Researcher: The target is an XRE family transcriptional regulator from Cyanophyceae, possibly one domain of it: MNANDLKQDAPEITLESLIETSGKTQRELGIALGVTELTIRNWAKRRKIPRLDNAAALAAELGVSLKTLTRSLQIDVARVPDDTRYPSDD

The starting antibody Fv, with its heavy chain (HC) and light chain (LC) each numbered sequentially, is: VH: QVQLQQSGSELVRPGASVKLSCKASGYTFTRFLMHWVKQRPGQGLEWIGTIVPRSGKTYYDEKFKNKATLTVDTSSSTAFMQLSSLTSEDSAVYFCTRLAQPGLPDGRSSYWGQGTLVTVSA VL: QAVVTQESALTTSPGETVTLTCRSSTGVFDDVSSVNWVQEKPDHFFTGLIGDTTHRNPGVPARFSGSLIGHKAALTITGAQTEDESVYFCALVVLTVLVFGGGTKLTVL

Folding the sequences together gives this model.
């Protein structure tokens, strides 16, 4: 099984990958959020889960929705409604 | 001006290795991903892999995991791809490309290198 | 693995509006994905037209636009010109993973 097969429907989203594609370093994120770089690393390596206020700030800094950020923490959000309903076009 | 300047064409023998380069200019090299792409005549475009220049972390399509090795030299803003154990199936044009990245407002444009022709001939 | 599907060929005439489409097997374009439209010109010359689904690259003529229509990404050429005869690829980027469509051959007669 290759990595592309794992991402066919809902690609694996990790906080590490969000940070890697953000153009920012973990140090820069730590400064922006007022936390240590070690704290950012612990979140990225899934050693700890940020509190909700830090999760919201992190999502904002990374330019993603809180639902996407929460998914990157390997928390199941499939049953969480979206803020905006999609049009029924199928 | 964003530019991706690739190394010149290569004529190599089967079983050899080749290392292609892609020099980036006009932007902060470490802020953007670099993708590598293969085009054989009539085959369309194939993703080979992606490298994160800041960390050197790599992601490969499964077909290329044992064929391609991506590296960077951040001091020269240059990405490299080594192709190993070459066969005739590796004869193609290879591109580096910086594609748009979601969530990066100054990274919404895409840029392509001019391509490097690799010919594997006995 | 996501599969990206494009029309294999389309024919238009100078002055007409033509729309090329790009569909992902996942069916959703979200805040971790980006659709890029790339034009292949003669001699394997690739030029980026549209990035991040709707953003026209600097120097790309205003007749090219990118959009989302339902579950598809679209490249629209308003007032096609003979030089627009090319192959157009849709490239889907999801974080670090890239998937290409098969390309659409546009003929302008």
């Amino acid at each position: 099984m290759n990595a592309n097969d794992l991402k066919q429907d809902a690609p694996e989203i990790t906080l590490e990958s969000l940070i890697e594609t953000s153009g920012k370093t973990q140090r820069e994120l730590g400064i922006a959020l007022g936390v240590t770089e070690l704290t950012i690393r612990n979140w990225a390596k899934r050693r700890k889960i940020p509190r909700l206020d830090n999760a919201a700030a992190l999502a904002a800094e990374l330019g993603v929705s809180l639902k996407t950020l929460t998914r990157s923490l390997q928390i199941d959000v499939a049953r969480v409604p979206d803020d905006t309903r999609y049009p029924s076009d199928d | 001006q964003v530019q991706l300047q690739q190394s010149g064409s290569e004529l190599v023998r089967p079983g050899a290795s080749v290392k292609l380069s892609c020099k980036a200019s006009g932007y902060t090299f470490t802020r953007f991903l670099m993708h590598w792409v293969k085009q054989r005549p009539g085959q369309g475009l194939e993703w080979i892999g992606t490298i994160v220049p800041r960390s050197g972390k790599t992601y490969y399509d499964e077909k290329f995991k044992n064929k391609a090795t991506l590296t960077v030299d951040t001091s020269s803003s240059t990405a490299f791809m080594q192709l190993s154990s070459l066969t005739s199936e590796d004869s193609a044009v290879y591109f580096c490309t910086r594609l748009a990245q979601p969530g990066l407002p100054d990274g919404r444009s895409s840029y392509w290198g001019q391509g490097t022709l690799v010919t594997v001939s006995a | 693995q996501a599969v990206v599907t494009q029309e294999s060929a389309l024919t238009t005439s100078p002055g007409e509006t033509v729309t090329l489409t790009c569909r992902s097997s996942t069916g959703v374009f979200d805040d971790v994905s980006s659709v890029n439209w790339v034009q292949e010109k003669p001699d394997h010359f690739f030029t980026g037209l549209i990035g991040d689904t709707t953003h026209r690259n600097p120097g790309v003529p205003a007749r090219f636009s990118g959009s989302l229509i339902g579950h598809k990404a679209a490249l629209t050429i308003t007032g096609a010109q003979t030089e627009d005869e090319s192959v157009y690829f849709c490239a889907l980027v999801v974080l670090t993973v890239l998937v290409f469509g098969g390309g659409t051959k546009l003929t302008v007669l």

Where does it sit?

Modeller: Every structure and outcome here is a computer prediction, not a measurement. The site centres on the target's E20 and T21, in a helix, and the loop that follows. In CDR-H2, HC V52, K57 and Y59 surround target E20, while HC R54 reaches target G23 and T25. LC L95 rests against target I13 and T21, and LC D31 hydrogen-bonds to target S65 and T68.

Researcher: The first round has two replacements in CDR-H3: HC Q to R at position 101 and P to R at 105. What happens?

Modeller: Predicted affinity is higher, and this becomes the template, the design later rounds build on and are compared with. HC Q101 hydrogen-bonds to the backbone of target T21. Arginine keeps that bond, adds one to the backbone of S22 and lies against T21, plausibly because it is longer and has more donors. The pose shifts, and HC R31 gains a salt bridge to target E28. Neither residue at HC 105 makes lasting contact, so its share is unknown.

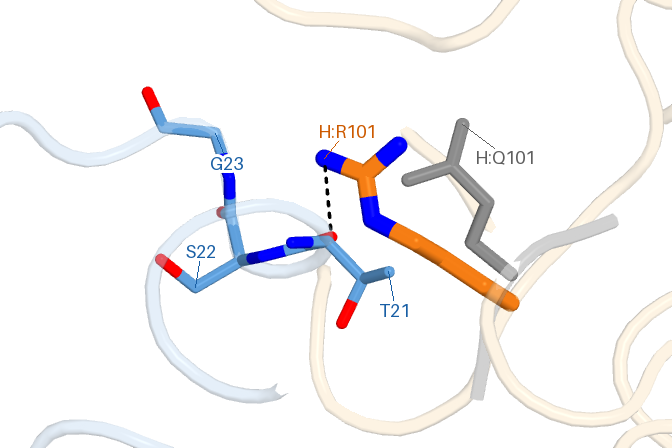
HC Q to R at 101 beside target T21, S22 and G23, with the old side chain gray, the new one orange and target residues blue. In every panel, a dashed line is a polar contact in that particular model; the discussion ignores those that don't recur across predictions.

Researcher: What about HC L to F at 104, with T to E at LC 96 in CDR-L3?

Modeller: That scores far below the template. HC L104 nestles against target S22, which phenylalanine only grazes. LC T96 skims target P11, E20 and T21, so glutamate may bring an unwelcome negative charge near E20. The binder moves, losing the salt bridge to target E28 and HC Y59's bond to E20.

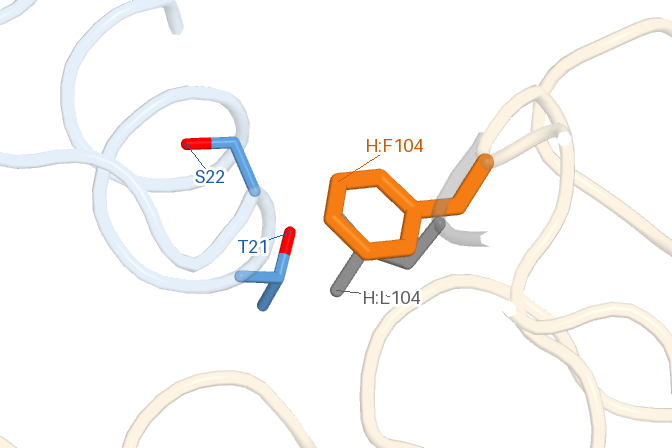
HC L to F at 104, with target T21 and S22.

Researcher: And HC P to G at 102, with D to P at 106?

Modeller: The prediction is essentially unchanged, so the template stays. Neither position holds the target before or after. HC L104 trades its contact with target S22 for a backbone hydrogen bond to G63, and LC V32 meets target I13, so gains and losses may cancel.

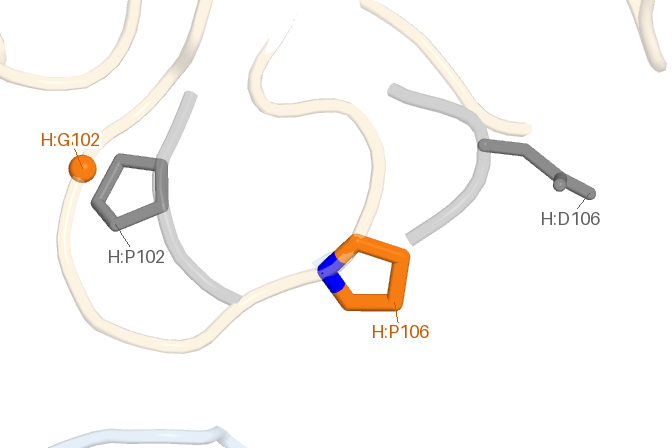
HC P to G at 102 and D to P at 106, with no target residue near enough to draw.

Researcher: How does LC S to Y at 34, in CDR-L1, fare with T to E at LC 96?

Modeller: It underperforms badly in silico. LC 34 stays clear of the target either way, and LC E96 only brushes target S17 and T21. HC R31 loses its hold on target G23 and E28. The glutamate is common to two large drops, which makes it a suspect, though it is never tested alone.

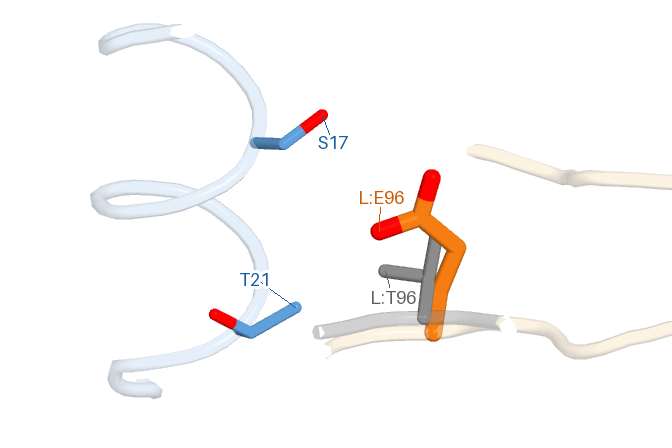
LC T to E at 96 near target S17 and T21, with the old binder laid onto the new pose.

Researcher: Next come LC T to S at 96 and L to Y at 98.

Modeller: This pair is predicted to stabilize the complex, and both replacements join the template. Serine retains only a faint contact with target P11, and tyrosine gives up leucine's slight touch on target Q8. The pose adjusts: HC S55 now hydrogen-bonds to target E20, and both it and HC K57 press against that residue, while HC Y59 loses its bond there. A smaller residue at LC 96 may let CDR-H2 settle, but the two replacements cannot be separated.

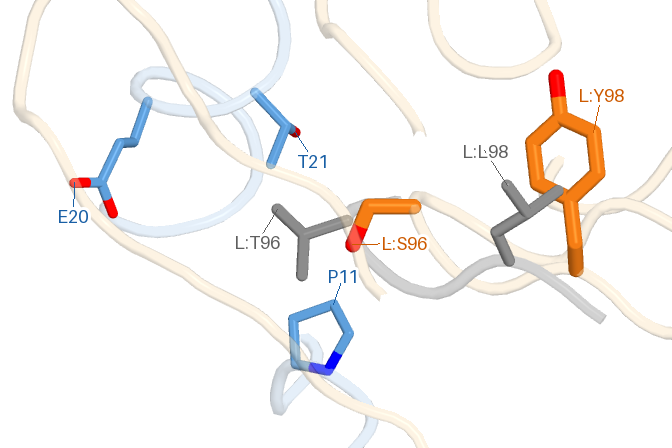
LC T to S at 96 and L to Y at 98, with target P11, E20 and T21.

Researcher: On that template, what do HC L to F at 104 and LC S to E at 96 do?

Modeller: Predicted affinity is much lower. In the template, HC L104 fits against target S22 and L62, and LC S96 just reaches target P11. The variant has no reliable placement, so its contacts cannot be read.

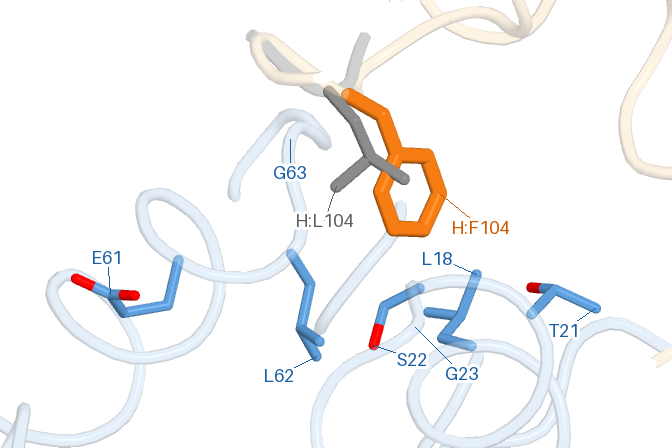
HC L to F at 104, laid onto the earlier pose, near target L18, T21, S22 and L62.

Researcher: What of HC K to L at 57 and G to D at 103?

Modeller: They score far below the template, with no dependable pose. HC K57 lies against target E20, and leucine removes a positive charge beside that acid. HC G103 skirts target G63, where aspartate adds bulk and charge not far from target E61. Either could be costly.

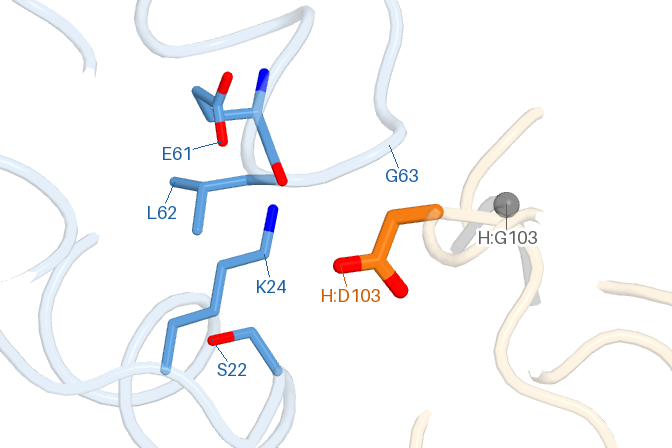
HC G to D at 103, laid onto the earlier pose, near target S22, E61, L62 and G63.

Researcher: Suppose we take HC P to G at 102 and LC V to A at 28.

Modeller: The variant underperforms in silico. HC 102 grazes target G63 either way, and alanine loses valine's faint contact with target Y86. As the pose shifts, HC S55 no longer rests on target E20, nor HC R101 on target L18. Any harm is probably indirect.

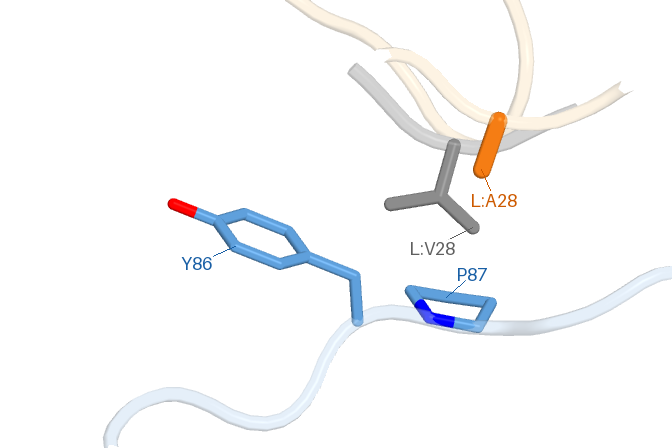
LC V to A at 28, with target Y86 and P87.

Researcher: And HC S to K at 55, with P to S at 102?

Modeller: These are predicted to destabilize the complex greatly. Lysine might seem a natural partner for target E20, but it makes no lasting contact, whereas serine sits close and hydrogen-bonds. HC K57 also slips off E20, although HC Y59 regains its bond, and HC S102 loses proline's light touch on target G63. Fit seems to matter more than charge at HC 55.

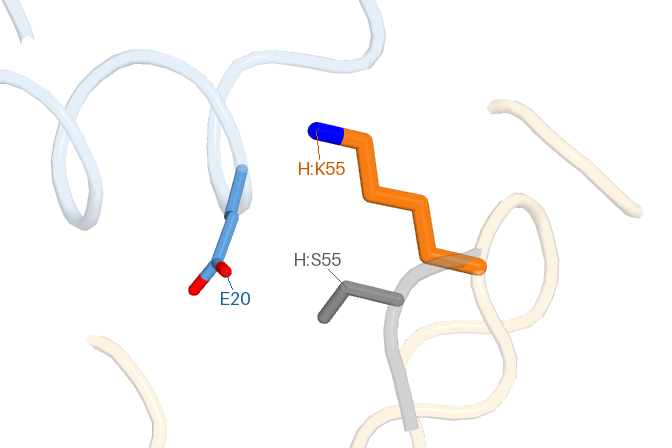
HC S to K at 55, with target E20.

Researcher: How about HC R to Y at 31, in CDR-H1, and S to A at 55?

Modeller: Predicted affinity is far lower, and the pose is uncertain. HC R31 bonds to the backbone of target G23 and pairs with E28, a salt bridge tyrosine cannot form. Alanine lacks the hydroxyl that HC S55 offers target E20. Both polar anchors change together, so neither takes sole blame.

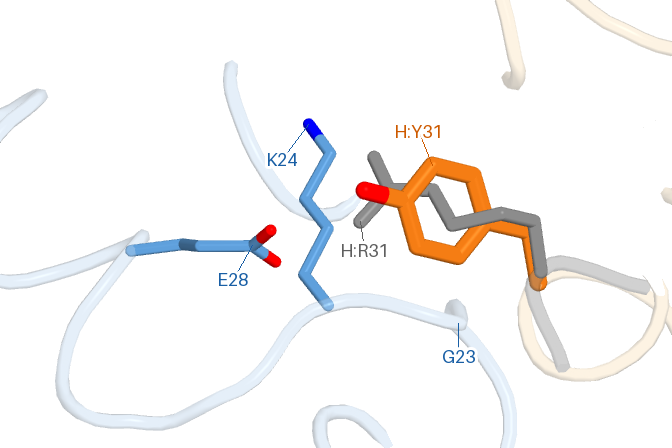
HC R to Y at 31, laid onto the earlier pose, with target G23, K24 and E28.

Researcher: In CDR-L3, what follows from LC L to F at 95 and V to W at 97?

Modeller: The design scores far below the template. Phenylalanine reaches target I13 and L18 in place of leucine's P11, and tryptophan covers P11 as well as valine's A10. But HC V52 and S55 lose their snug fit on target E20, and HC R101 its bond to the backbone of target L18. The rings may gain local contact at the heavy chain's expense.

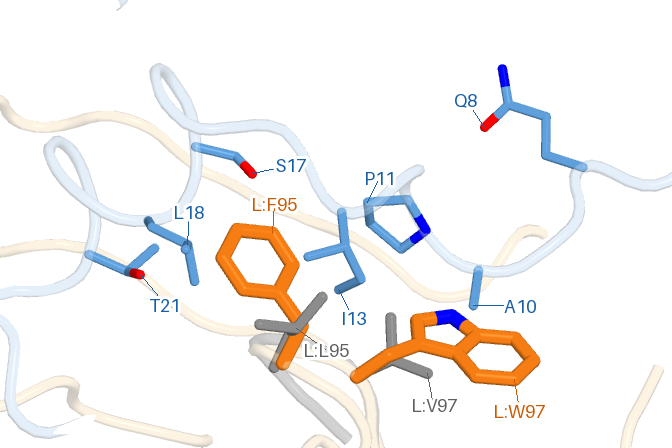
LC L to F at 95 and V to W at 97, near target A10, P11, I13 and L18.

Researcher: Take HC L to Y at 104, with LC V to A at 28.

Modeller: It underperforms by a wide margin in silico. Tyrosine keeps target S22 but loses L62, while LC A28 brushes target M1 instead of Y86. HC R101 lets go of target L18, though it gains a backbone bond to T21, and HC S55 loosens against target E20.

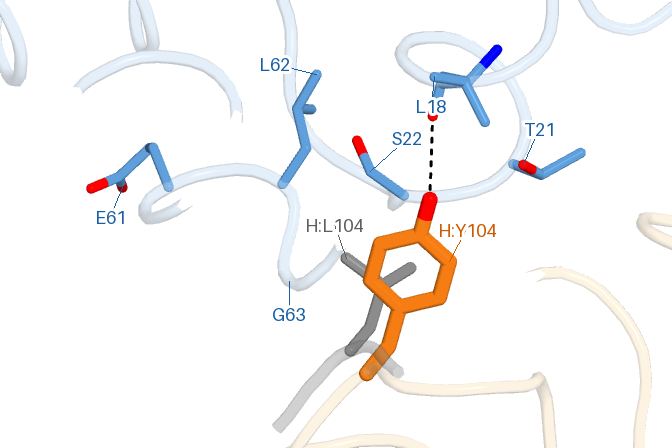
HC L to Y at 104, near target L18, T21, S22 and L62.

Researcher: And HC L to W at 104, with LC Y to F at 98?

Modeller: Predicted affinity is again much lower. Tryptophan also keeps target S22 and loses L62, and HC R101 again releases target L18. LC 98 has no stable contact either way. Every aromatic at HC 104 comes with another replacement, but the pattern suggests leucine fits a space that rings do not.

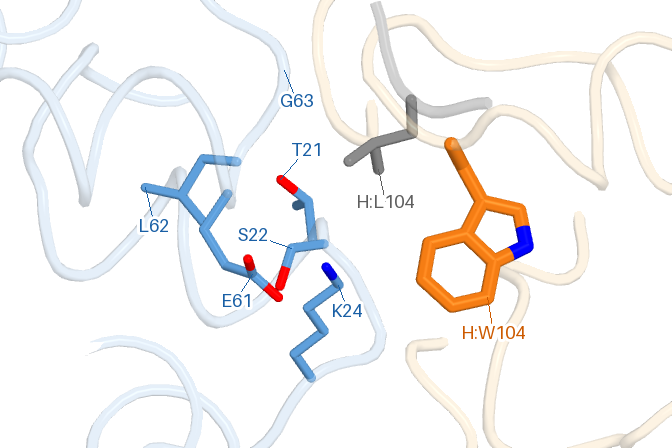
HC L to W at 104, near target T21, S22, L62 and G63.

Researcher: What about HC Y to F at 59 and LC Y to R at 98?

Modeller: Together they are predicted to destabilize the complex severely. HC Y59 leans on target P11, whereas phenylalanine only skims target E20. The pose moves, breaking HC R31's bridge to target E28 and HC R101's bond to target L18. LC 98 still has no lasting contact, and the contacts do not show which replacement drives the shift.

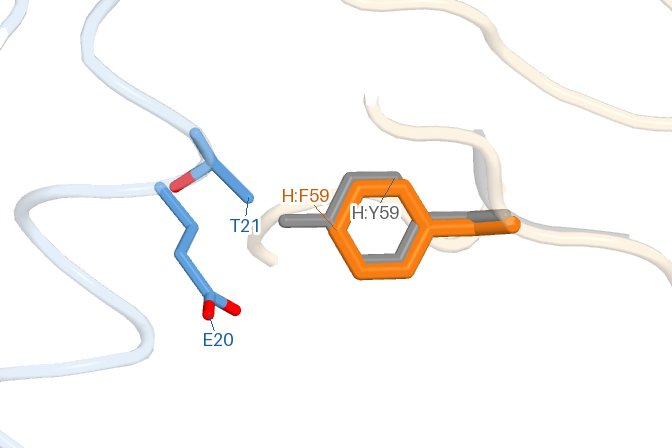
HC Y to F at 59 near target E20 and T21, with the old binder laid onto the new pose.

Researcher: How do HC R to E at 101 and L to F at 104 compare?

Modeller: They score far below the template, and no credible pose emerges. HC R101 hydrogen-bonds to target T21 and the backbones of L18 and L62. Glutamate's side chain cannot donate to backbone carbonyls, and the leucine resting on target S22 and L62 is gone too.

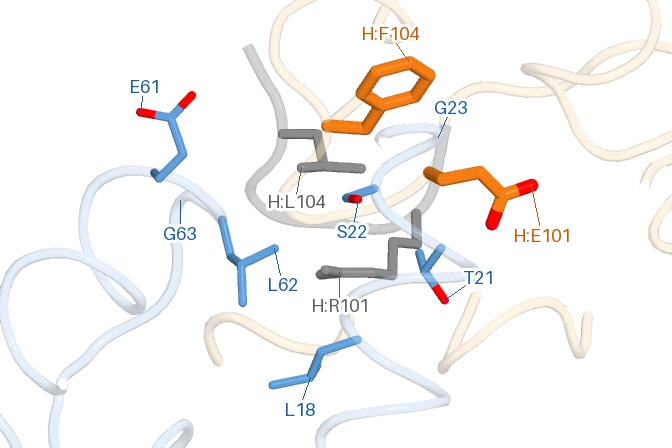
HC R to E at 101 and L to F at 104, laid onto the earlier pose, near target L18, T21, S22 and L62.

Researcher: And HC R to T at 31, with Y to L at 59?

Modeller: Predicted affinity is far lower, with no trustworthy placement. Threonine is short and uncharged, so it presumably cannot replace arginine's links to target G23 and E28. Leucine removes the ring that lies on target P11.

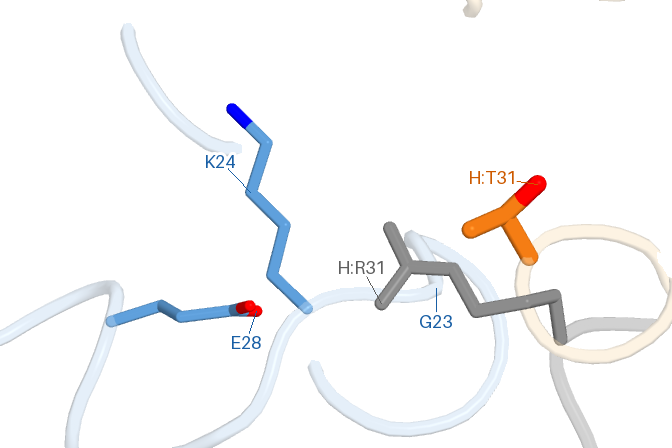
HC R to T at 31, with target G23, K24 and E28.

Researcher: Which design comes out best overall?

Modeller: The template from round five, carrying HC R101 and R105 with LC S96 and Y98. It far outperforms the start in silico, though its interface is predicted with only moderate confidence. Its sequence is: VH: QVQLQQSGSELVRPGASVKLSCKASGYTFTRFLMHWVKQRPGQGLEWIGTIVPRSGKTYYDEKFKNKATLTVDTSSSTAFMQLSSLTSEDSAVYFCTRLARPGLRDGRSSYWGQGTLVTVSA VL: QAVVTQESALTTSPGETVTLTCRSSTGVFDDVSSVNWVQEKPDHFFTGLIGDTTHRNPGVPARFSGSLIGHKAALTITGAQTEDESVYFCALVVLSVYVFGGGTKLTVL

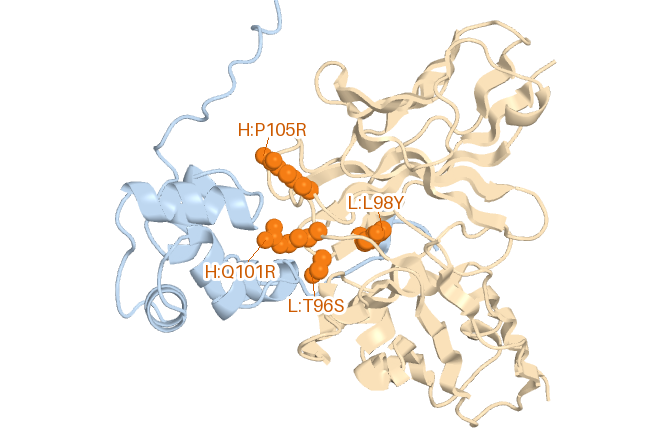
The final complex, with the target pale blue, the binder pale orange and side chains that differ from the start as orange spheres.

Researcher: So what does this target want from a binder?

Modeller: The predictions favor long, positive hydrogen-bond donors at two places: HC R101 among target L18, T21, S22 and L62, and HC R31 at target G23 and E28. Around target E20 they favor a small hydroxyl at HC 55, flanked by HC V52 and K57. Aliphatic side chains suit HC 104, on target S22 and L62, and LC 95 and 97, on target P11 and A10, with HC Y59 also covering P11. LC 96 does best small and neutral. HC R54 and LC D31 supply hydrogen bonds at the edges, but are never varied.

Since replacements always come in pairs, the cautions are inferences: avoid acids at LC 96 and HC 101 or 103, aromatics at HC 104 or LC 95 and 97, and extra contacts that pull the heavy chain off target E20 and L18.